Edit by edit against an acetyl esterase

How does a small protein cover a site made of exposed backbone and greasy side chains? Backbone groups need hydrogen-bond partners once water is pushed away, while nonpolar surfaces need a close fit. The target here is an acetyl esterase from Eubacteriales, possibly just one domain of it. The starting binder has 64 residues, with two strands that pair with target strands and a helix that lies alongside.

The target sequence: MKKILEVEIKDDILTLASDIVYEQKLDWCNATVRPLKLSLIRPRNYFNYDCSATYPLLVWICGGGFAGVDHNVWVPELVYFAKRGFAVACISYSVKDETRFPERETEVKSAIRYLRAHAGMYNINTDHIVIMGESAGAYLAAFTGLTNKEQEYEKGDNLNEDSFLITKVLAGNLWIGTNKK

The starting binder: GLLVVVVMQFFPDGGPLAITLTVFAFNEDDDDDDDFSEEDLEFIDRLIPQLPQFARRVLERRNQ

Predicted complex (target, then binder):
Amino acid sequence: MKKILEVEIKDDILTLASDIVYEQKLDWCNATVRPLKLSLIRPRNYFNYDCSATYPLLVWICGGGFAGVDHNVWVPELVYFAKRGFAVACISYSVKDETRFPERETEVKSAIRYLRAHAGMYNINTDHIVIMGESAGAYLAAFTGLTNKEQEYEKGDNLNEDSFLITKVLAGNLWIGTNKK
Amino acid sequence: GLLVVVVMQFFPDGGPLAITLTVFAFNEDDDDDDDFSEEDLEFIDRLIPQLPQFARRVLERRNQ
């Protein structure tokens, strides 16, 4: 006699494409080429691969004082947004003495252009983009949004795409504290 | 399209950690001087409640 067990599926499956190269850079000595990378976390329907479904893009820019932080360290926390219907891109950028202003800033914009150029491949709906960052990454996120009209910061690959065109701005501020013990 | 920028800052040095979130929303398209589309506003309305919840997770990770 065989028993059939019914199993409830509670969460969608997520996929991770790690260490996608979005740009190749010369090192500070012009001797070798180093890749700039992003990792992409996406929702996926467990029993129904809907290849036509697209998700708004969330670009995460980690901090670390530009001292060299693995762009993947926040992936476990960013699952929060991937479970909620975002395609989440965690990007790396040049650090330390690899770069000077505005190289990091142009790299972030280049990553966005890469994601726009390949949106069909990655199921990204580029009509709704969120750029989010903490500490040094917060500066890069803000710079990207506030300089969106400035063509002098559009350098690198995929220049047939624009990172964005700004026409209107809406801003707000929230304060969130912690309870200490 | 729509671009939303979320800036997370940690405050203060030497005291209890807190996060401020500054949110900017940018409209990419040139409309007839109207504000954001209904679709854009619906997206913002769905996004905003998620930000404090995610920010709390970030703050807890930094404090542990």

Every structure and outcome here is a computer prediction, untested at the bench. Each new design is compared with the working design, the best one so far.

What does T22E do in the binder's second strand, where Thr22 hydrogen-bonds to the target's Asn173? It is predicted to be tolerated, with no advantage, so the starting design stays. Glu22 gives up that bond and rests against the target's Trp175, suggesting that the bond is dispensable.

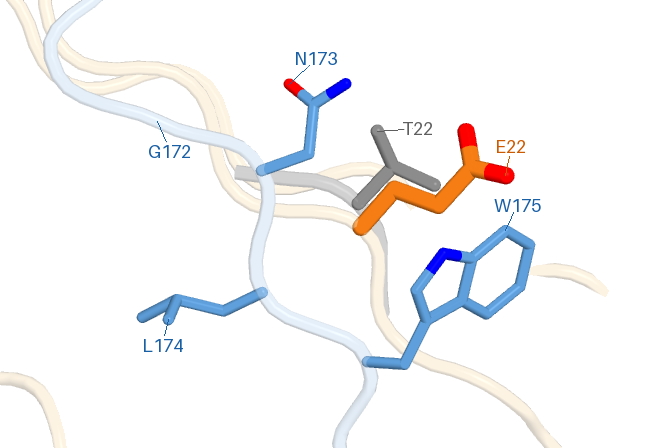
T22E near the target's Asn173 and Trp175, with the old side chain gray, the new one orange and target residues blue. These views use one predicted model apiece and draw its polar contacts as dashes; the text goes by what most predictions agree on, which may be fewer bonds.

How about Q50L in the binder's helix, where Gln50 only grazes the target's Tyr80, Phe81 and Arg84? This is a predicted gain and becomes the working design. Leu50 lies against the target's Tyr80, Arg84 and Phe86, and its backbone hydrogen-bonds to Tyr80. Leucine probably suits this largely aromatic patch better than a polar amide does.

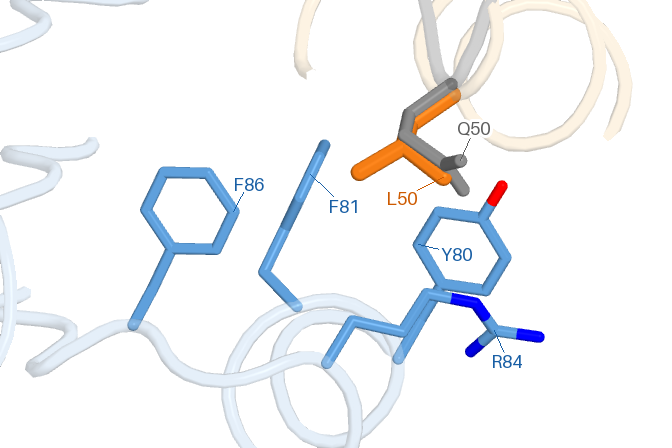
Q50L with the target's Tyr80, Phe81, Arg84 and Phe86.

In the binder's first strand, Val5 touches the target's Ala141. What follows from V5Y? The result is a predicted loss, and valine stays. Tyr5 reaches the target's Ile131, Thr144, Gly145 and Phe164, but the binder's Leu3 and Phe26 lose contact with the target's Ile131 and Leu146, respectively. The ring may crowd its neighbors.

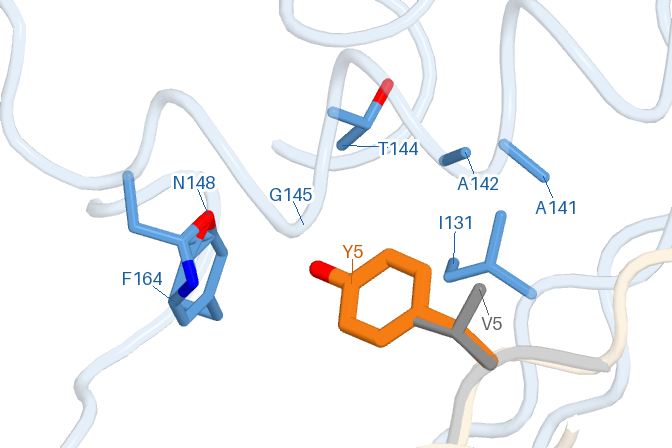
V5Y among target residues including Ile131, Ala141, Thr144, Gly145 and Phe164.

What if A18E, L21N and A25F arrive together in the second strand? Ala18 touches the target's Trp175, Leu21 pairs with the backbone of Leu174 and touches Ile176, and Ala25 pairs with Leu170. The set is predicted to be damaging and is dropped. All three new residues make only faint contact, and the backbone bonds at 21 and 25 disappear. Loosened strand pairing is a likely cause, though no single edit can be blamed.

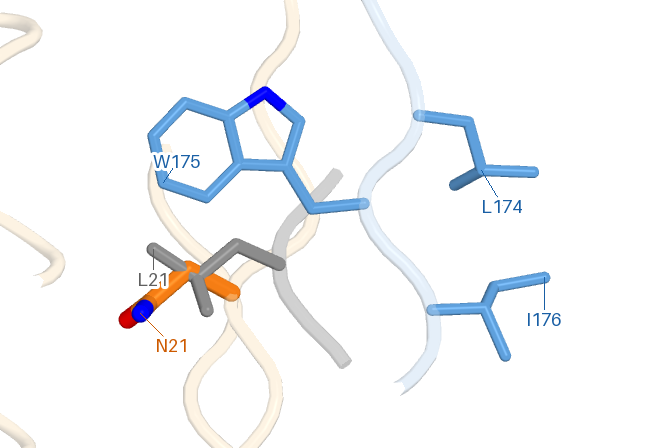
L21N with the target's Leu174, Trp175 and Ile176.

What happens with R57H, at a helix arginine that forms a salt bridge with the target's Glu77? The prediction hardly moves, and arginine is kept. His57 scarcely reaches Glu77, but the binder's Arg61 now leans against that residue, which may compensate.

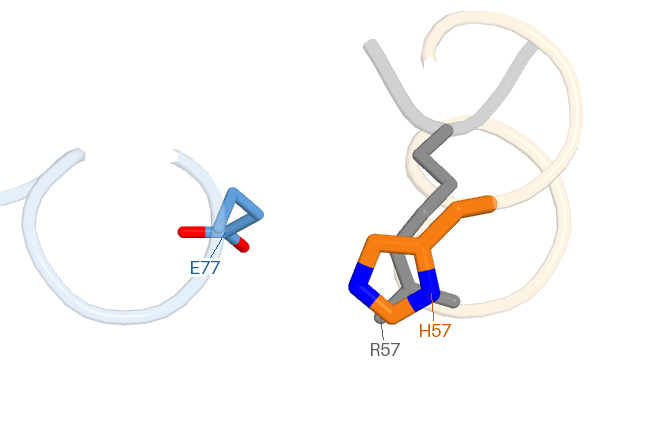
R57H with the target's Glu77.

The binder's Pro52 sits in the helix and just brushes the target's Leu174 and Ile176. How does P52Q fare? It is predicted to be advantageous and joins the working design. Gln52 settles against both residues, while the binder's Leu21 and Ile48 gain contact with the target's Leu174, and Leu51 with Met132. Proline lacks the backbone NH that helices use for hydrogen bonding, so removing it may let this helix seat better.

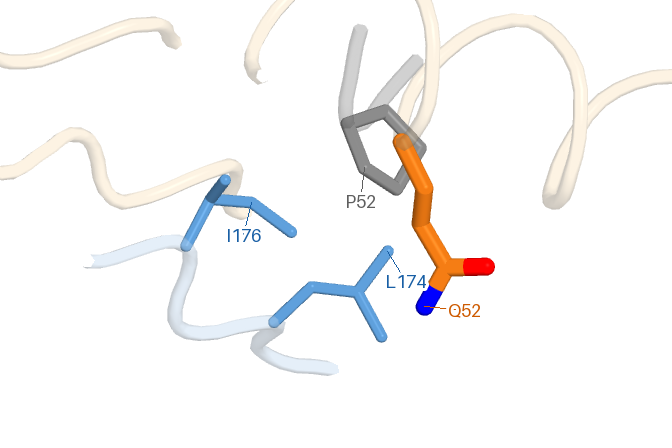
P52Q with the target's Leu174 and Ile176.

What about T22Y, again at the threonine bonded to the target's Asn173? The predicted effect is neutral, and threonine remains. Tyr22 rests against Asn173 without the hydrogen bond. Like the earlier glutamate, it suggests that this position accepts quite different side chains.

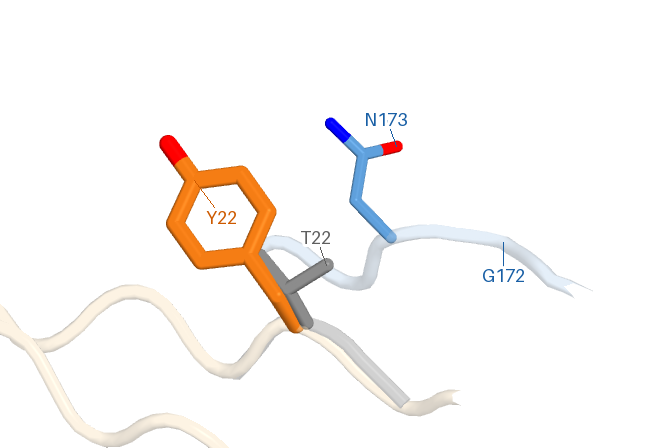
T22Y with the target's Gly172 and Asn173.

How does the helix respond to L51Y, where Leu51 contacts the target's Phe81 and Met132? A large predicted loss follows, so leucine stays. Tyr51 keeps Phe81 but loses Met132. The binder's Phe54 also loses Met132, and Ala55 comes away from the target's Ile176. A bulky ring with a polar tip probably fits poorly in this nonpolar space.

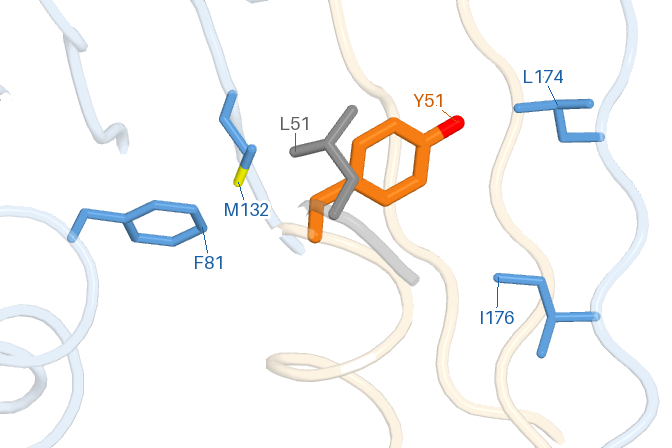
L51Y with the target's Phe81, Met132, Leu174 and Ile176.

What comes of Q52D, given that Gln52 lies against the target's Leu174 and Ile176? It is predicted to be tolerated, and the working design keeps glutamine. Asp52 only skims Ile176, which the binder's Arg56 now touches. The earlier gain may therefore owe more to losing proline than to glutamine's own contacts.

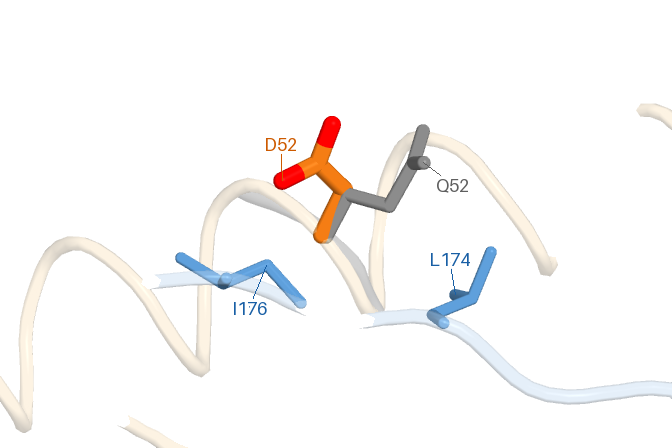
Q52D with the target's Leu174 and Ile176.

What do L2F, F54Y and V58A do in combination? In the first strand, Leu2 pairs with the target's Asp127 and Ile129 and touches His128. In the helix, Phe54 nestles among the target's Trp74, Glu77, Leu78, Tyr80, Phe81 and Met132, while Val58 meets Trp74. The combination is predicted to be severely damaging and is discarded. Phe2 preserves the old contacts. Tyr54 hydrogen-bonds to Glu77 but loses Trp74 and Leu78, and Ala58 has no stable partner. Weaker packing around Trp74 is a plausible cause, although the edits' effects cannot be separated.

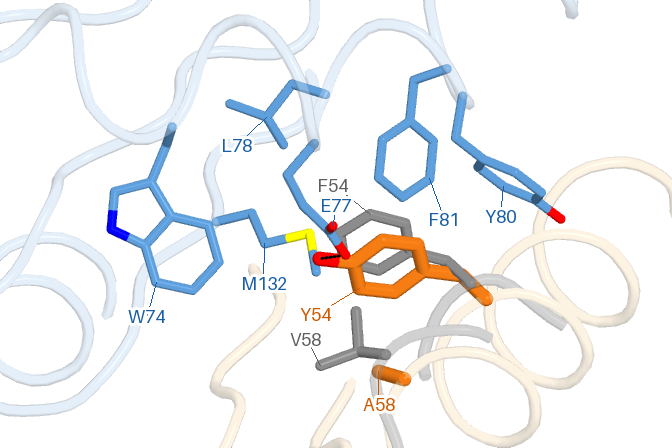
F54Y and V58A with the target's Trp74, Glu77, Leu78, Tyr80, Phe81 and Met132.

In the binder's loop, Glu28 makes a salt bridge with the target's Arg116 and touches Phe164 and Leu165. What does the charge reversal E28K bring? There is little predicted change, and glutamate stays. Lys28 puts like charges close together, but keeps Phe164 and adds a backbone hydrogen bond to the target's Thr167. The salt bridge seems to contribute little.

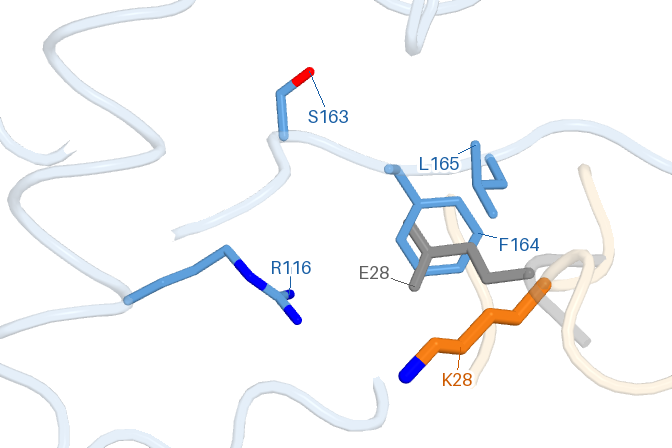
E28K with the target's Arg116, Ser163, Phe164 and Leu165.

How do V7A, P16R and D33P fare as a group? Val7 in the first strand touches the target's Ala138, Pro16 in the second grazes Thr178, and Asp33 in the loop has no lasting target contact. Together they give a predicted gain, and all enter the working design. Ala7 retains Ala138, Arg16 rests on Thr178, and Pro33 brushes the target's Lys168. The binder's Met8 also regains a backbone bond to the target's Ser135. The strands may sit more comfortably, but the credit belongs to the group.

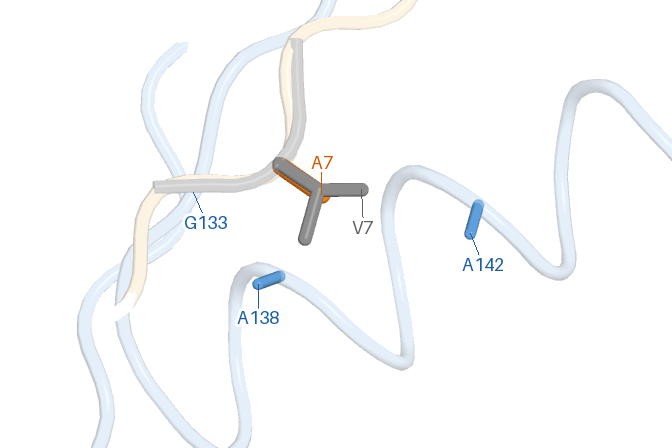
V7A with the target's Gly133, Ala138 and Ala142.

What is the effect of F24L, where the second strand's Phe24 covers the target's Ala171? It is predicted to make little difference and is not adopted. Leu24 covers the same alanine, so a nonpolar side chain without a ring appears sufficient.

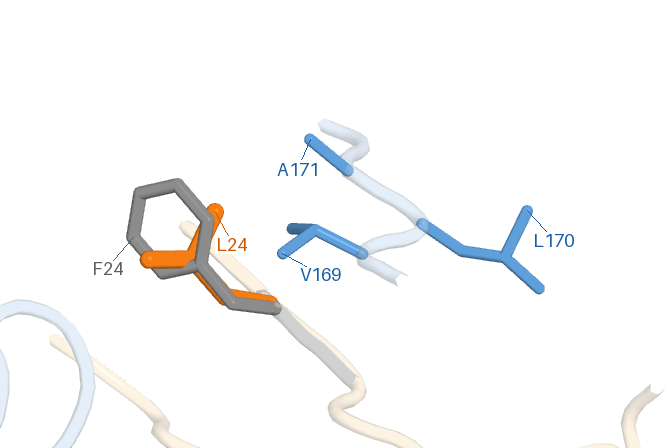
F24L with the target's Val169, Leu170 and Ala171.

Near the end of the binder's helix, Arg62 leans on the target's Trp74. What does R62K change? The predicted outcome is level, and arginine remains. Lys62 finds no consistent target partner, so this contact is probably peripheral.

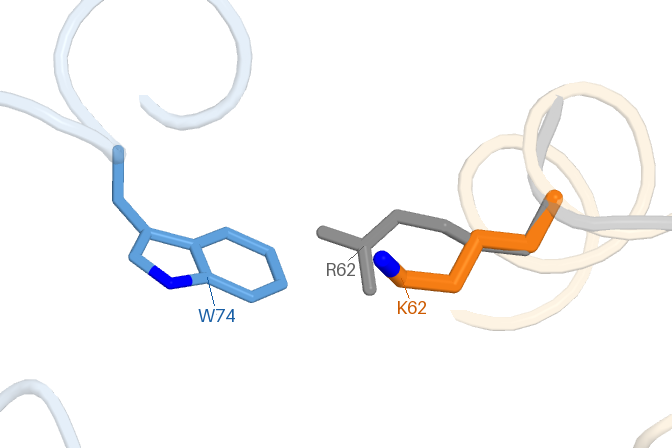
R62K with the target's Trp74.

What about F54V alone, at the helix residue surrounded by the target's Trp74, Glu77, Leu78, Tyr80, Phe81 and Met132? The predicted loss is large, and phenylalanine stays. Val54 keeps only Tyr80 and Phe81. It is probably too short to fill the pocket, and its branched shape also suits helices less well.

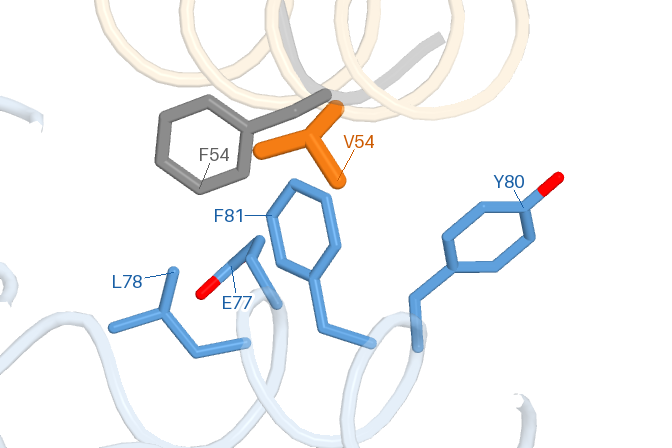
F54V with the target's Glu77, Leu78, Tyr80 and Phe81, the old binder overlaid on the new pose.

How does V23I play out in the second strand, where Val23 pairs with the backbone of the target's Gly172? It is predicted to be tolerated without benefit, so valine is retained. Ile23 keeps the pairing and reaches the target's Leu174, while the binder's Ile48 loses that contact, perhaps an even trade.

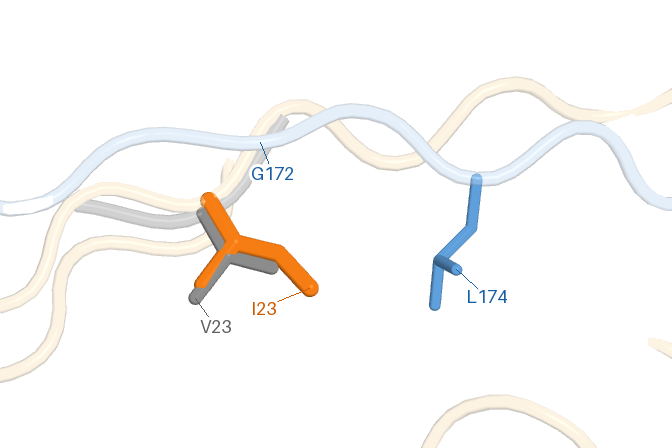
V23I with the target's Gly172 and Leu174.

The best design overall carries V7A, P16R, D33P, Q50L and P52Q. It is a large predicted gain over the start, with a confidently modelled interface.

Its sequence: GLLVVVAMQFFPDGGRLAITLTVFAFNEDDDDPDDFSEEDLEFIDRLIPLLQQFARRVLERRNQ

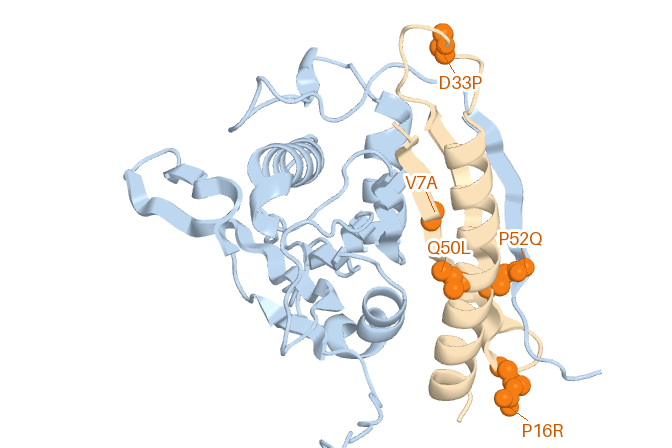
The final complex, with the target pale blue, the binder pale orange and side chains that differ from the start as orange spheres.

What does this target want from a binder? The predictions favor unbroken backbone pairing, joining binder positions 2 to 8 with the target's Asp127 to Ser135, and positions 19 to 25 with its Leu170 to Ile176. Compact side chains suit binder positions 5 and 7, which face target alanines.

In the binder's helix, they favor phenylalanine at 54 in the pocket lined by the target's Trp74, Leu78, Phe81 and Met132, leucine at 51 against Phe81 and Met132, and leucine at 50 near Tyr80. Position 52 does better with glutamine or aspartate than with proline. Binder positions 22, 23, 24, 28, 57 and 62 accept the substitutions tried, even where a salt bridge is lost. The predictions argue against tyrosine at 5 or 51, a small side chain at 54, and edits that loosen the strand pairing.